# Fitting a nanobody to an acidic, helical site on dihydroneopterin aldolase

A surface rich in carboxylates poses a chemical problem: covering a charged group strips away its water, and a binder must repay that cost. The site here, on bacterial 7,8-dihydroneopterin aldolase, mixes such groups with a few hydrophobic side chains, mostly on helices. The binder is a 118-residue nanobody. All structures and binding outcomes below come from computation, not experiment.

Target sequence: MRARRGADGGPGYRGAVTVTVELYGLEVAGAHGVEEEERRRPQPFLYDLWLEVPDAATSDRLEATVDYRDVVSCVQEVSAGRQFQLLEAMAAAVADALVDGFELEAARVRVRKPSVRLEASVEWTAATVERRRP

Starting nanobody: EVQLVESGGGLVQPGGSLRLSCTASGMVGVIIRMGWYRQAPGNQRELAATINKNGSTRYADSVKGRFTISRDKNTVYLQMNSLKPEDTAVYYCHLMLLGDDGRVNNYWGQGTQVTVSS

The two are predicted to dock like this:
């Protein structure tokens, strides 16, 4: 039996199932950072993504899901298209681009900076932003 | 203003071929993905083929081996071989663009009719 969309009750009704597609540890080099020296050479940043897709994605059909290769391309181009100072801004820009470009219900994006220099031993710092489709 | 101009549709017999083209103009930014979607009467619009910035392609199972997508700069092509009556649909060009304002937008062409009939 074909899946039914959840429009039975009237305007605005949606199906009950939300699927999260995840991608962890996407490494993208970028010339980002608060310090001018940091922005002169690319550094590695790690992106972790949680992408909420429409419930039609449970239909096991190609067009009902997001292609990870296109997601990677999008993240890479957002990073390459600007120099960011703050991890928060990087995460927000990527989240906005993914929600809008792939028509997601939501995108949660964590950007990790492993090249951080602090007075203490720290493996990385990060910022996480979530955007929901309005 | 972004414009997508499609061409190449028409009437063809089963087993025939058509080549669709779509040229994107009036945009500033980076093309993330271009592609072709199709919609038969009474059905939802569905993917036929896409090609992203890195050259990766994706095809619906129903067209694999018969359709080939390719891109040259701002123009995307769909070579459609061994056409079947079930390929009859309006074919829409699609563009996913990252603008220089940092925003991603999706653009659609007006559609071109492909009819496969005896």
């Amino acid at each position: 039996m074909r899946a039914r969309r959840g429009a039975d009750g009237g305007p605005g009704y949606r199906g009950a199932v939300t699927v999260t597609v995840e991608l962890y540890g996407l490494e993208v080099a970028g010339a980002h950072g608060v310090e001018e020296e940091e922005r002169r050479r690319p550094q590695p940043f790690l992106y972790d993504l949680w992408l909420e897709v429409p419930d039609a994605a449970t239909s096991d059909r190609l067009e009902a899901t997001v292609d990870y290769r296109d997601v990677v391309s999008c993240v890479q181009e957002v990073s390459a298209g600007r120099q960011f100072q703050l991890l928060e801004a990087m995460a927000a820009a990527v989240a906005d681009a993914l929600v809008d470009g792939f028509e997601l219900e939501a995108a949660r994006v964590r950007v990790r900076k492993p090249s951080v220099r602090l007075e203490a031993s720290v493996e990385w710092t990060a910022a996480t932003v979530e955007r929901r489709r309005p | 203003e972004v414009q997508l101009v499609e061409s190449g549709g028409g009437l063809v017999q089963p087993g025939g071929s058509l080549r669709l083209s779509c040229t994107a103009s009036g945009m500033v930014g980076v093309i993330i993905r271009m592609g072709w979607y199709r919609q038969a009467p009474g059905n939802q619009r569905e993917l036929a083929a896409t090609i992203n910035k890195n050259g990766s392609t994706r095809y619906a199972d129903s067209v694999k081996g018969r359709f080939t997508i390719s891109r040259d700069k701002n123009t995307v092509y769909l070579q459609m071989n061994s056409l079947k009556p079930e390929d009859t649909a309006v074919y829409y060009c699609h563009l996913m663009l990252l603008g220089d304002d940092g925003r991603v937008n999706n653009y659609w062409g007006q559609g071109t009719q492909v009819t496969v009939s005896s």

Residues are numbered sequentially along each chain, not by an antibody scheme, and belong to the nanobody unless marked as the target's. Each variant is built from and compared with the parent sequence, the best design so far.

## CDR1 and CDR2 on the helix face

The first variant is Ile32→Asp + Asn54→His + Arg58→Asn. In the parent, Ile32 rests against target Cys74 and Glu77, Asn54 hydrogen-bonds to target Ser73, and Arg58 lies along target Leu62 and Asp67, bonding to the Leu62 backbone. The result is a large predicted loss, and the nanobody cannot be placed reliably. A new carboxylate beside target Glu77 is a plausible cause, but the three effects cannot be separated.

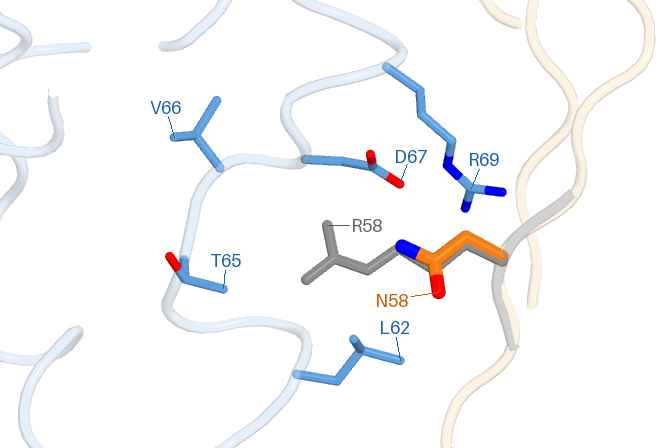
Arg58→Asn, laid onto the parent's pose near target Leu62, Asp67 and Arg69, with the old side chain gray, the new one orange and target residues blue. In every panel, a dashed line is a polar contact in that particular model; the text goes by what most predictions agree on, which may be fewer bonds.

Arg33→Tyr replaces a CDR1 residue that forms a salt bridge with target Asp70. The predicted effect is negative. Tyrosine still touches Asp70 but cannot balance its charge, which probably explains the loss. Ile32 also loses contact with target Glu77, and Ser56 with target Arg69.

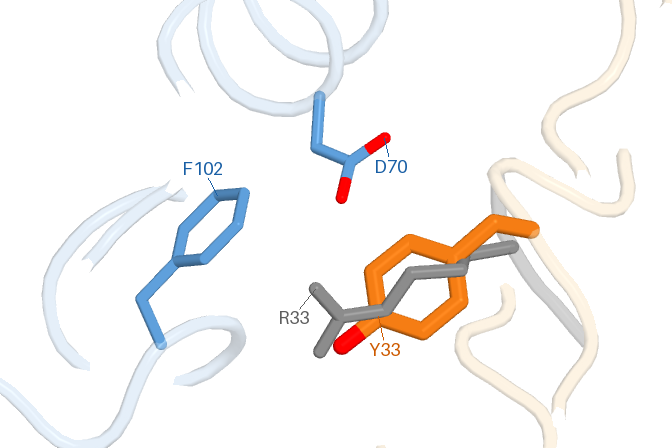
Arg33→Tyr beside target Asp70 and Phe102.

## CDR3 at the target's Gly101 and Phe102

Met96→Leu alters a side chain that nestles against target Gly101 and Phe102. It is expected to reduce affinity greatly, and no dependable binding mode emerges. Both residues are hydrophobic, so shape may be the issue: flexible, unbranched methionine can follow a surface that branched leucine may fit poorly.

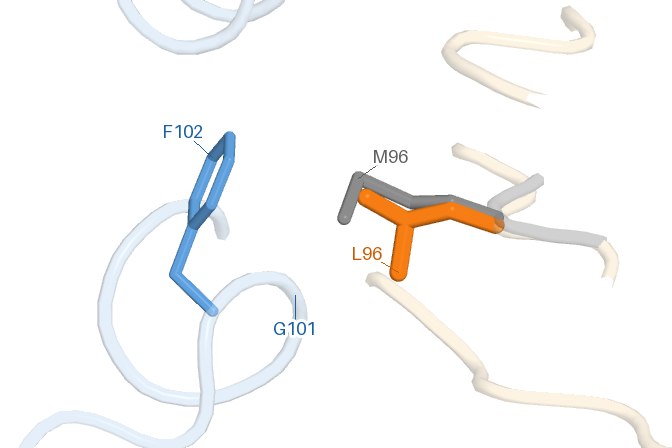
Met96→Leu, laid onto the parent's pose beside target Gly101 and Phe102.

The same substitution appears in Val30→Ile + Met96→Leu + Gly99→Asn. Val30 leans on target Glu77, Met96 meets target Gly101 and Phe102, and Gly99 has no consistent partner. The predicted loss is large. Ile30 and Leu96 keep their predecessors' contacts and Asn99 finds none, while Ile32 leaves target Glu77 and Arg58 loses its bond to the target Leu62 backbone. Leu96 could account for the result, given its effect alone.

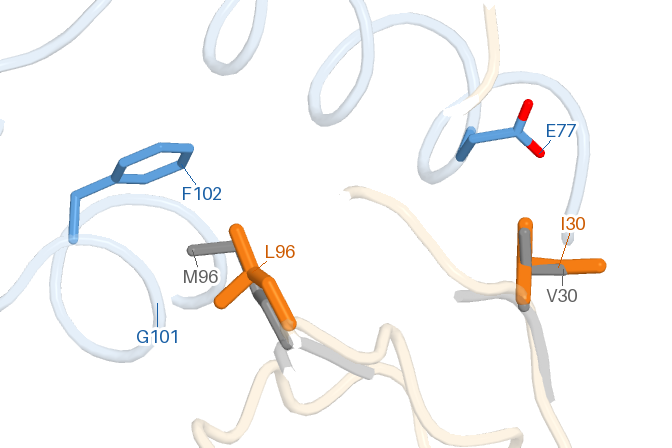
Met96→Leu and Val30→Ile with target Glu77, Gly101 and Phe102.

## The stretch from the target's Arg69 to Glu77

Val30→Ser changes only the CDR1 residue whose nonpolar side chain touches target Glu77. This brings a predicted gain, and the variant becomes the parent sequence. Serine hydrogen-bonds to Glu77, probably compensating the carboxylate for lost water as valine cannot. Nearby, Ile32 now reaches target Ser73, and Asn52 adds hydrogen bonds to Ser73 and the target Arg69 backbone.

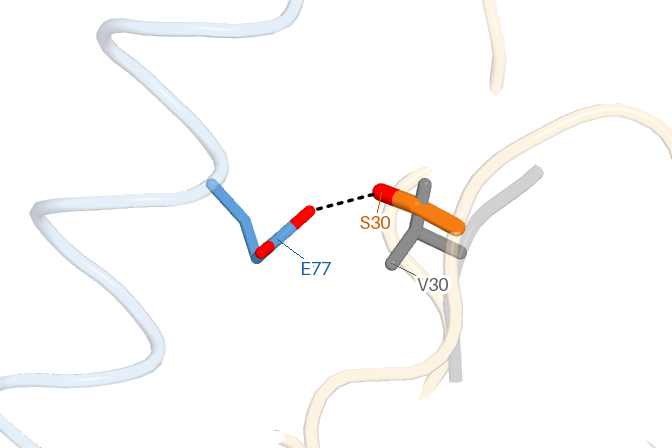
Val30→Ser beside target Glu77.

In CDR2, Ser56→Asn modifies a residue lying against target Arg69. The predicted effect is positive, so Asn56 joins Ser30 in the parent. Asparagine touches the same arginine and adds no hydrogen bond to the target. A larger side chain may cover it better, but the contacts do not explain the gain.

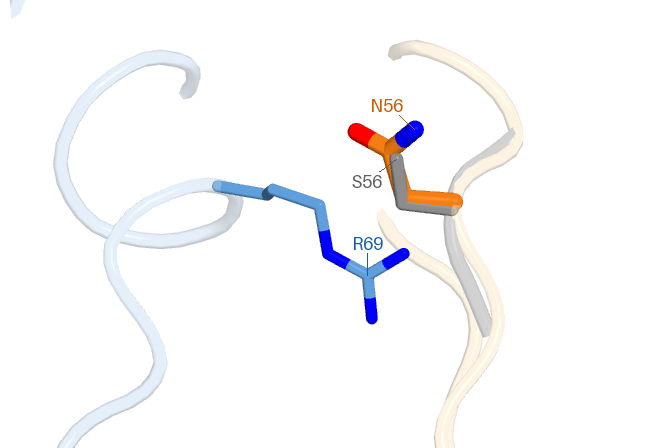
Ser56→Asn beside target Arg69.

Arg33→Lys + Lys53→Ser + Asn106→His spans all three CDRs. Arg33 pairs with target Asp70, Lys53 only grazes target Ser73 and Glu77, and Asn106 hydrogen-bonds to the backbone of target Asp100 and Gly101. The combination is expected to enhance affinity, and all three substitutions are carried forward.

Lys33 preserves the salt bridge, while Ser53 hydrogen-bonds to both Ser73 and Glu77. His106 rests on Gly101 and keeps that backbone bond, and Val104 takes up contact with Asp100, including a hydrogen bond through its own backbone. An unfavorable approach between framework Glu46 and target Glu63 disappears, although Arg58 gives up a bond to the target Thr65 backbone and its close fit against target Asp67. The gain cannot be assigned to any one substitution.

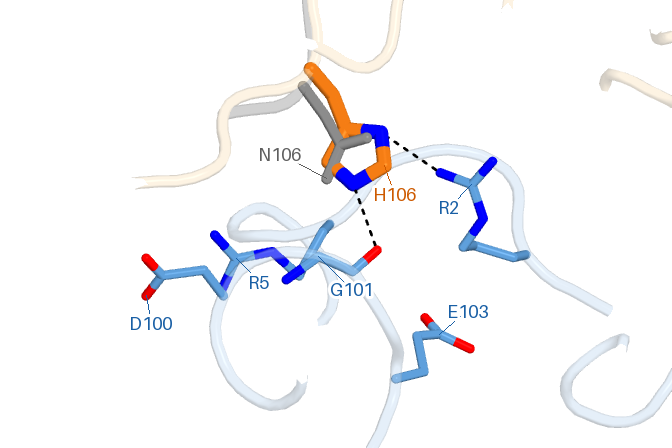
Asn106→His with target Asp100, Gly101 and Glu103, along with target Arg2 and Arg5.

Ile32→His substitutes the side chain seated on target Ser73, Cys74 and Glu77. A large predicted loss follows, even though histidine keeps these contacts and hydrogen-bonds to Glu77 and the target Asp70 backbone. Meanwhile Ser30 loses its bond to Glu77, and Asn52 its bonds to Ser73 and the target Arg69 backbone. The ring seems to make its own bonds at its neighbors' expense.

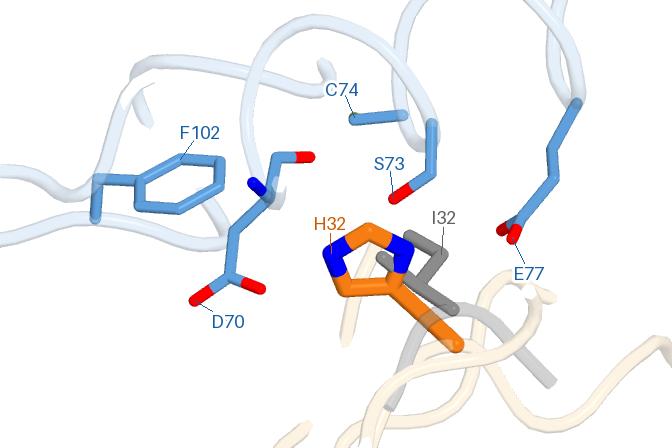
Ile32→His among target Asp70, Ser73, Cys74, Glu77 and Phe102.

## Around the target's Asp100 and Gln76

Val104→Asn alters a CDR3 residue that sits on target Ala97, Asp100 and Gly101 and bonds to Asp100 through its backbone. The predicted effect is strongly negative, with no trustworthy pose to inspect. Alanine and glycine offer no polar side chains, so an amide there probably sheds water for little return.

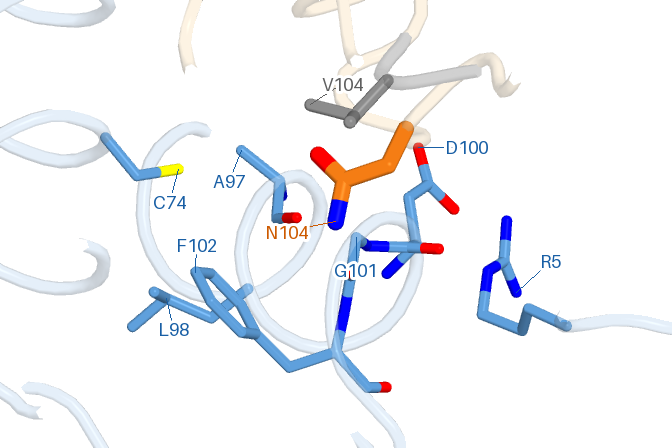
Val104→Asn, laid onto the parent's pose near target Ala97, Asp100 and Gly101.

Asn54→Lys changes a CDR2 residue that hydrogen-bonds to target Ser73 and Gln76. This variant is expected to reduce affinity. Lysine touches both but bonds to neither, and Ile32 slips off Ser73. A short amide apparently suits these neutral partners better than a long cation, however acidic the wider site.

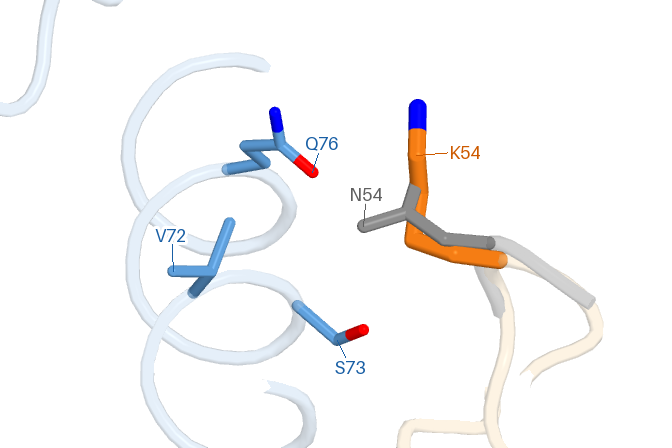
Asn54→Lys near target Val72, Ser73 and Gln76.

Arg103→Asn replaces a CDR3 residue that just brushes target Asp100. The predicted loss is large. Asn103 makes no lasting contact, neighboring Val104 loses both its backbone bond and its fit against Asp100, and Ile32 leaves target Ser73. Arginine may help position the loop or attract the acidic surface from a distance; its slight direct contact does not explain so large an effect.

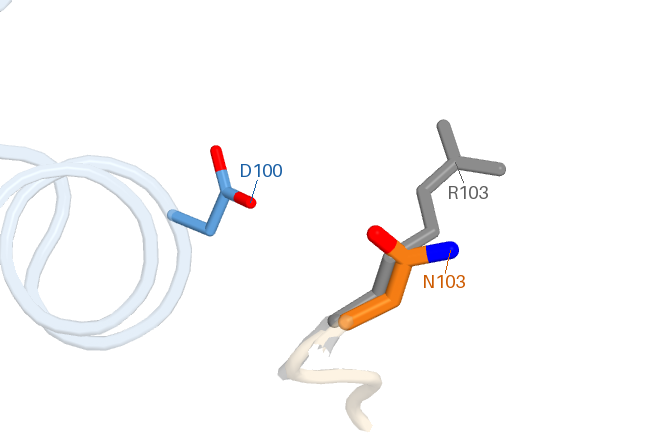
Arg103→Asn near target Asp100.

## CDR2 beside the target's Arg69

Asn56→Tyr puts an aromatic ring where asparagine meets target Arg69. Predicted affinity is essentially unchanged, and the parent is kept. Tyrosine also lies against Arg69. Ser53 settles closer to target Glu77 while the Thr57 backbone loses its bond to Arg69, changes that may offset each other.

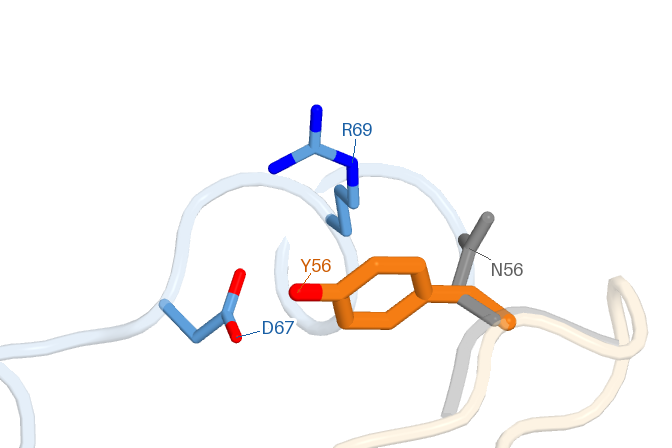
Asn56→Tyr near target Asp67 and Arg69.

Asn56→Glu brings a negative charge to that same contact with target Arg69. The predicted effect is neutral, so Asn56 stays. Glutamate touches the arginine without forming a salt bridge. Amide, ring and carboxylate all fare alike, suggesting that this position depends little on specific chemistry.

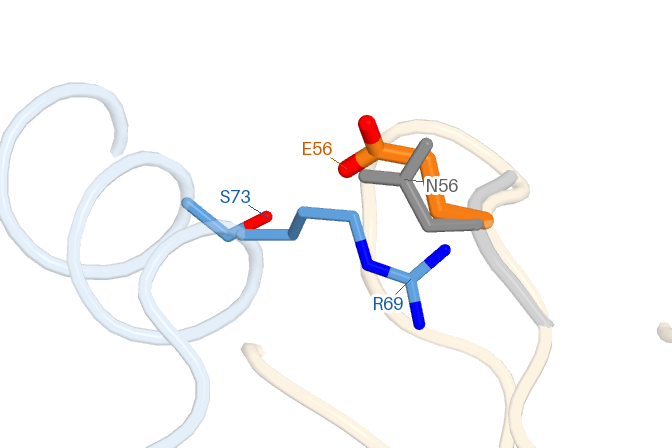
Asn56→Glu near target Arg69 and Ser73.

Asn52→Asp keeps the shape of a side chain that hydrogen-bonds to target Asp70, Ser73 and the Arg69 backbone. It is expected to reduce affinity sharply. Of those bonds, only the one to Ser73 survives. Ser53 and Asn54 lose their own bonds to Ser73, Asn56 leaves Arg69, and Arg58 approaches that like-charged arginine. The likely cause is that aspartate lacks the amide's hydrogen-bond donor and brings negative charge close to Asp70.

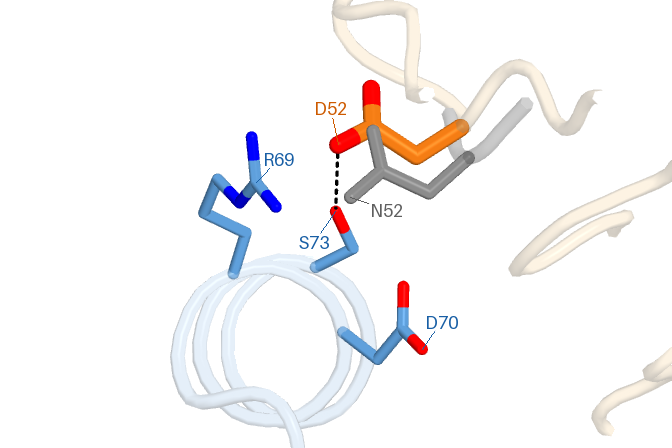
Asn52→Asp with target Arg69, Asp70 and Ser73.

## Contacts across the three loops

Ser30→Leu + Arg58→Met + Arg103→His replaces three polar residues. Ser30 bonds to target Glu77, Arg58 holds target Leu62 and forms a salt bridge with target Asp67, and Arg103 skims target Asp100. Together they give a predicted loss. Leu30 and Met58 retain only nonpolar contact, with Glu77 and Leu62 respectively. His103 still skims Asp100, but the Val104 backbone bond is lost, as it is with Asn103. The missing polar interactions probably contribute, in unknown shares.

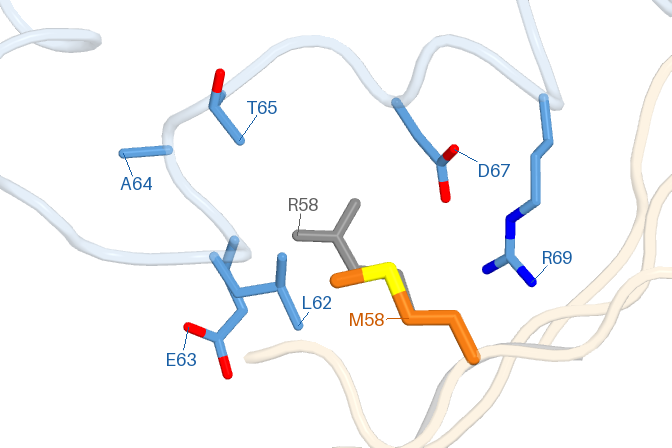
Arg58→Met near target Leu62, Thr65, Asp67 and Arg69.

In Lys33→Tyr + Asn54→Ser + Met96→Ile, the outgoing residues supply the salt bridge to target Asp70, hydrogen bonds to target Ser73 and Gln76, and contact with target Gly101 and Phe102. The predicted effect is strongly negative. Tyr33 hardly reaches Asp70 or Phe102, Ser54 bonds only to Ser73, and Ile96 touches only Gly101. Val104 loosens its hold, and Glu46 again nears target Glu63. This agrees with the single substitutions at these positions, without showing which matters most.

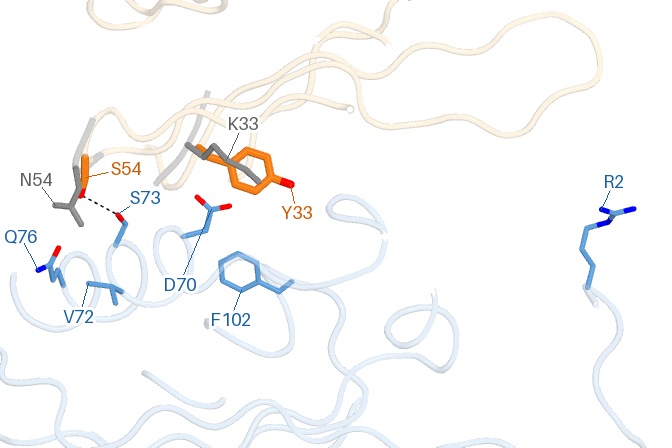
Asn54→Ser and Lys33→Tyr near target Asp70, Ser73, Gln76 and Phe102.

## The complex as a whole

The best design carries Val30→Ser + Arg33→Lys + Lys53→Ser + Ser56→Asn + Asn106→His. It shows a large predicted gain over the start, and its interface is modelled with confidence.

Final nanobody: EVQLVESGGGLVQPGGSLRLSCTASGMVGSIIKMGWYRQAPGNQRELAATINSNGNTRYADSVKGRFTISRDKNTVYLQMNSLKPEDTAVYYCHLMLLGDDGRVNHYWGQGTQVTVSS

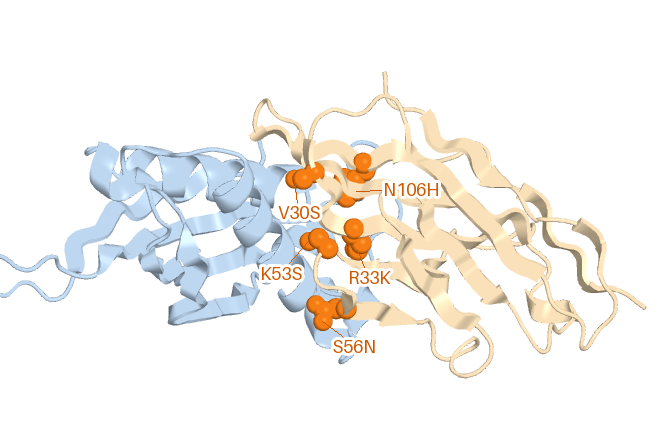
The whole final complex, with the target pale blue, the nanobody pale orange and side chains that differ from the start as orange spheres.

## What this target wants from a binder

Along the target helix from Arg69 to Glu77, the predictions favor compact hydrogen-bond donors: Ser30 for Glu77, Asn52 for Asp70, Ser73 and the Arg69 backbone, and Asn54 for Ser73 and Gln76. They also favor a cation at position 33, facing target Asp70. Position 56 accepts asparagine, tyrosine or glutamate, with asparagine preferred to serine. Ser53, Arg58 and His106 make well-matched contacts, but are tested only in combinations.

The favored nonpolar contacts are Ile32 over target Cys74, Met96 against target Gly101 and Phe102, and Val104 on target Ala97 and Gly101. Leu98, never varied, covers target Glu77 and Val78. Arg103 appears worth keeping despite its marginal contact.

The predictions argue against an acid at 52, tyrosine at 33, lysine at 54, a branched side chain at 96, and polar replacements at 32 or 104. Extra hydrogen bonds are no assurance of a predicted gain here: each must fit without displacing those around it.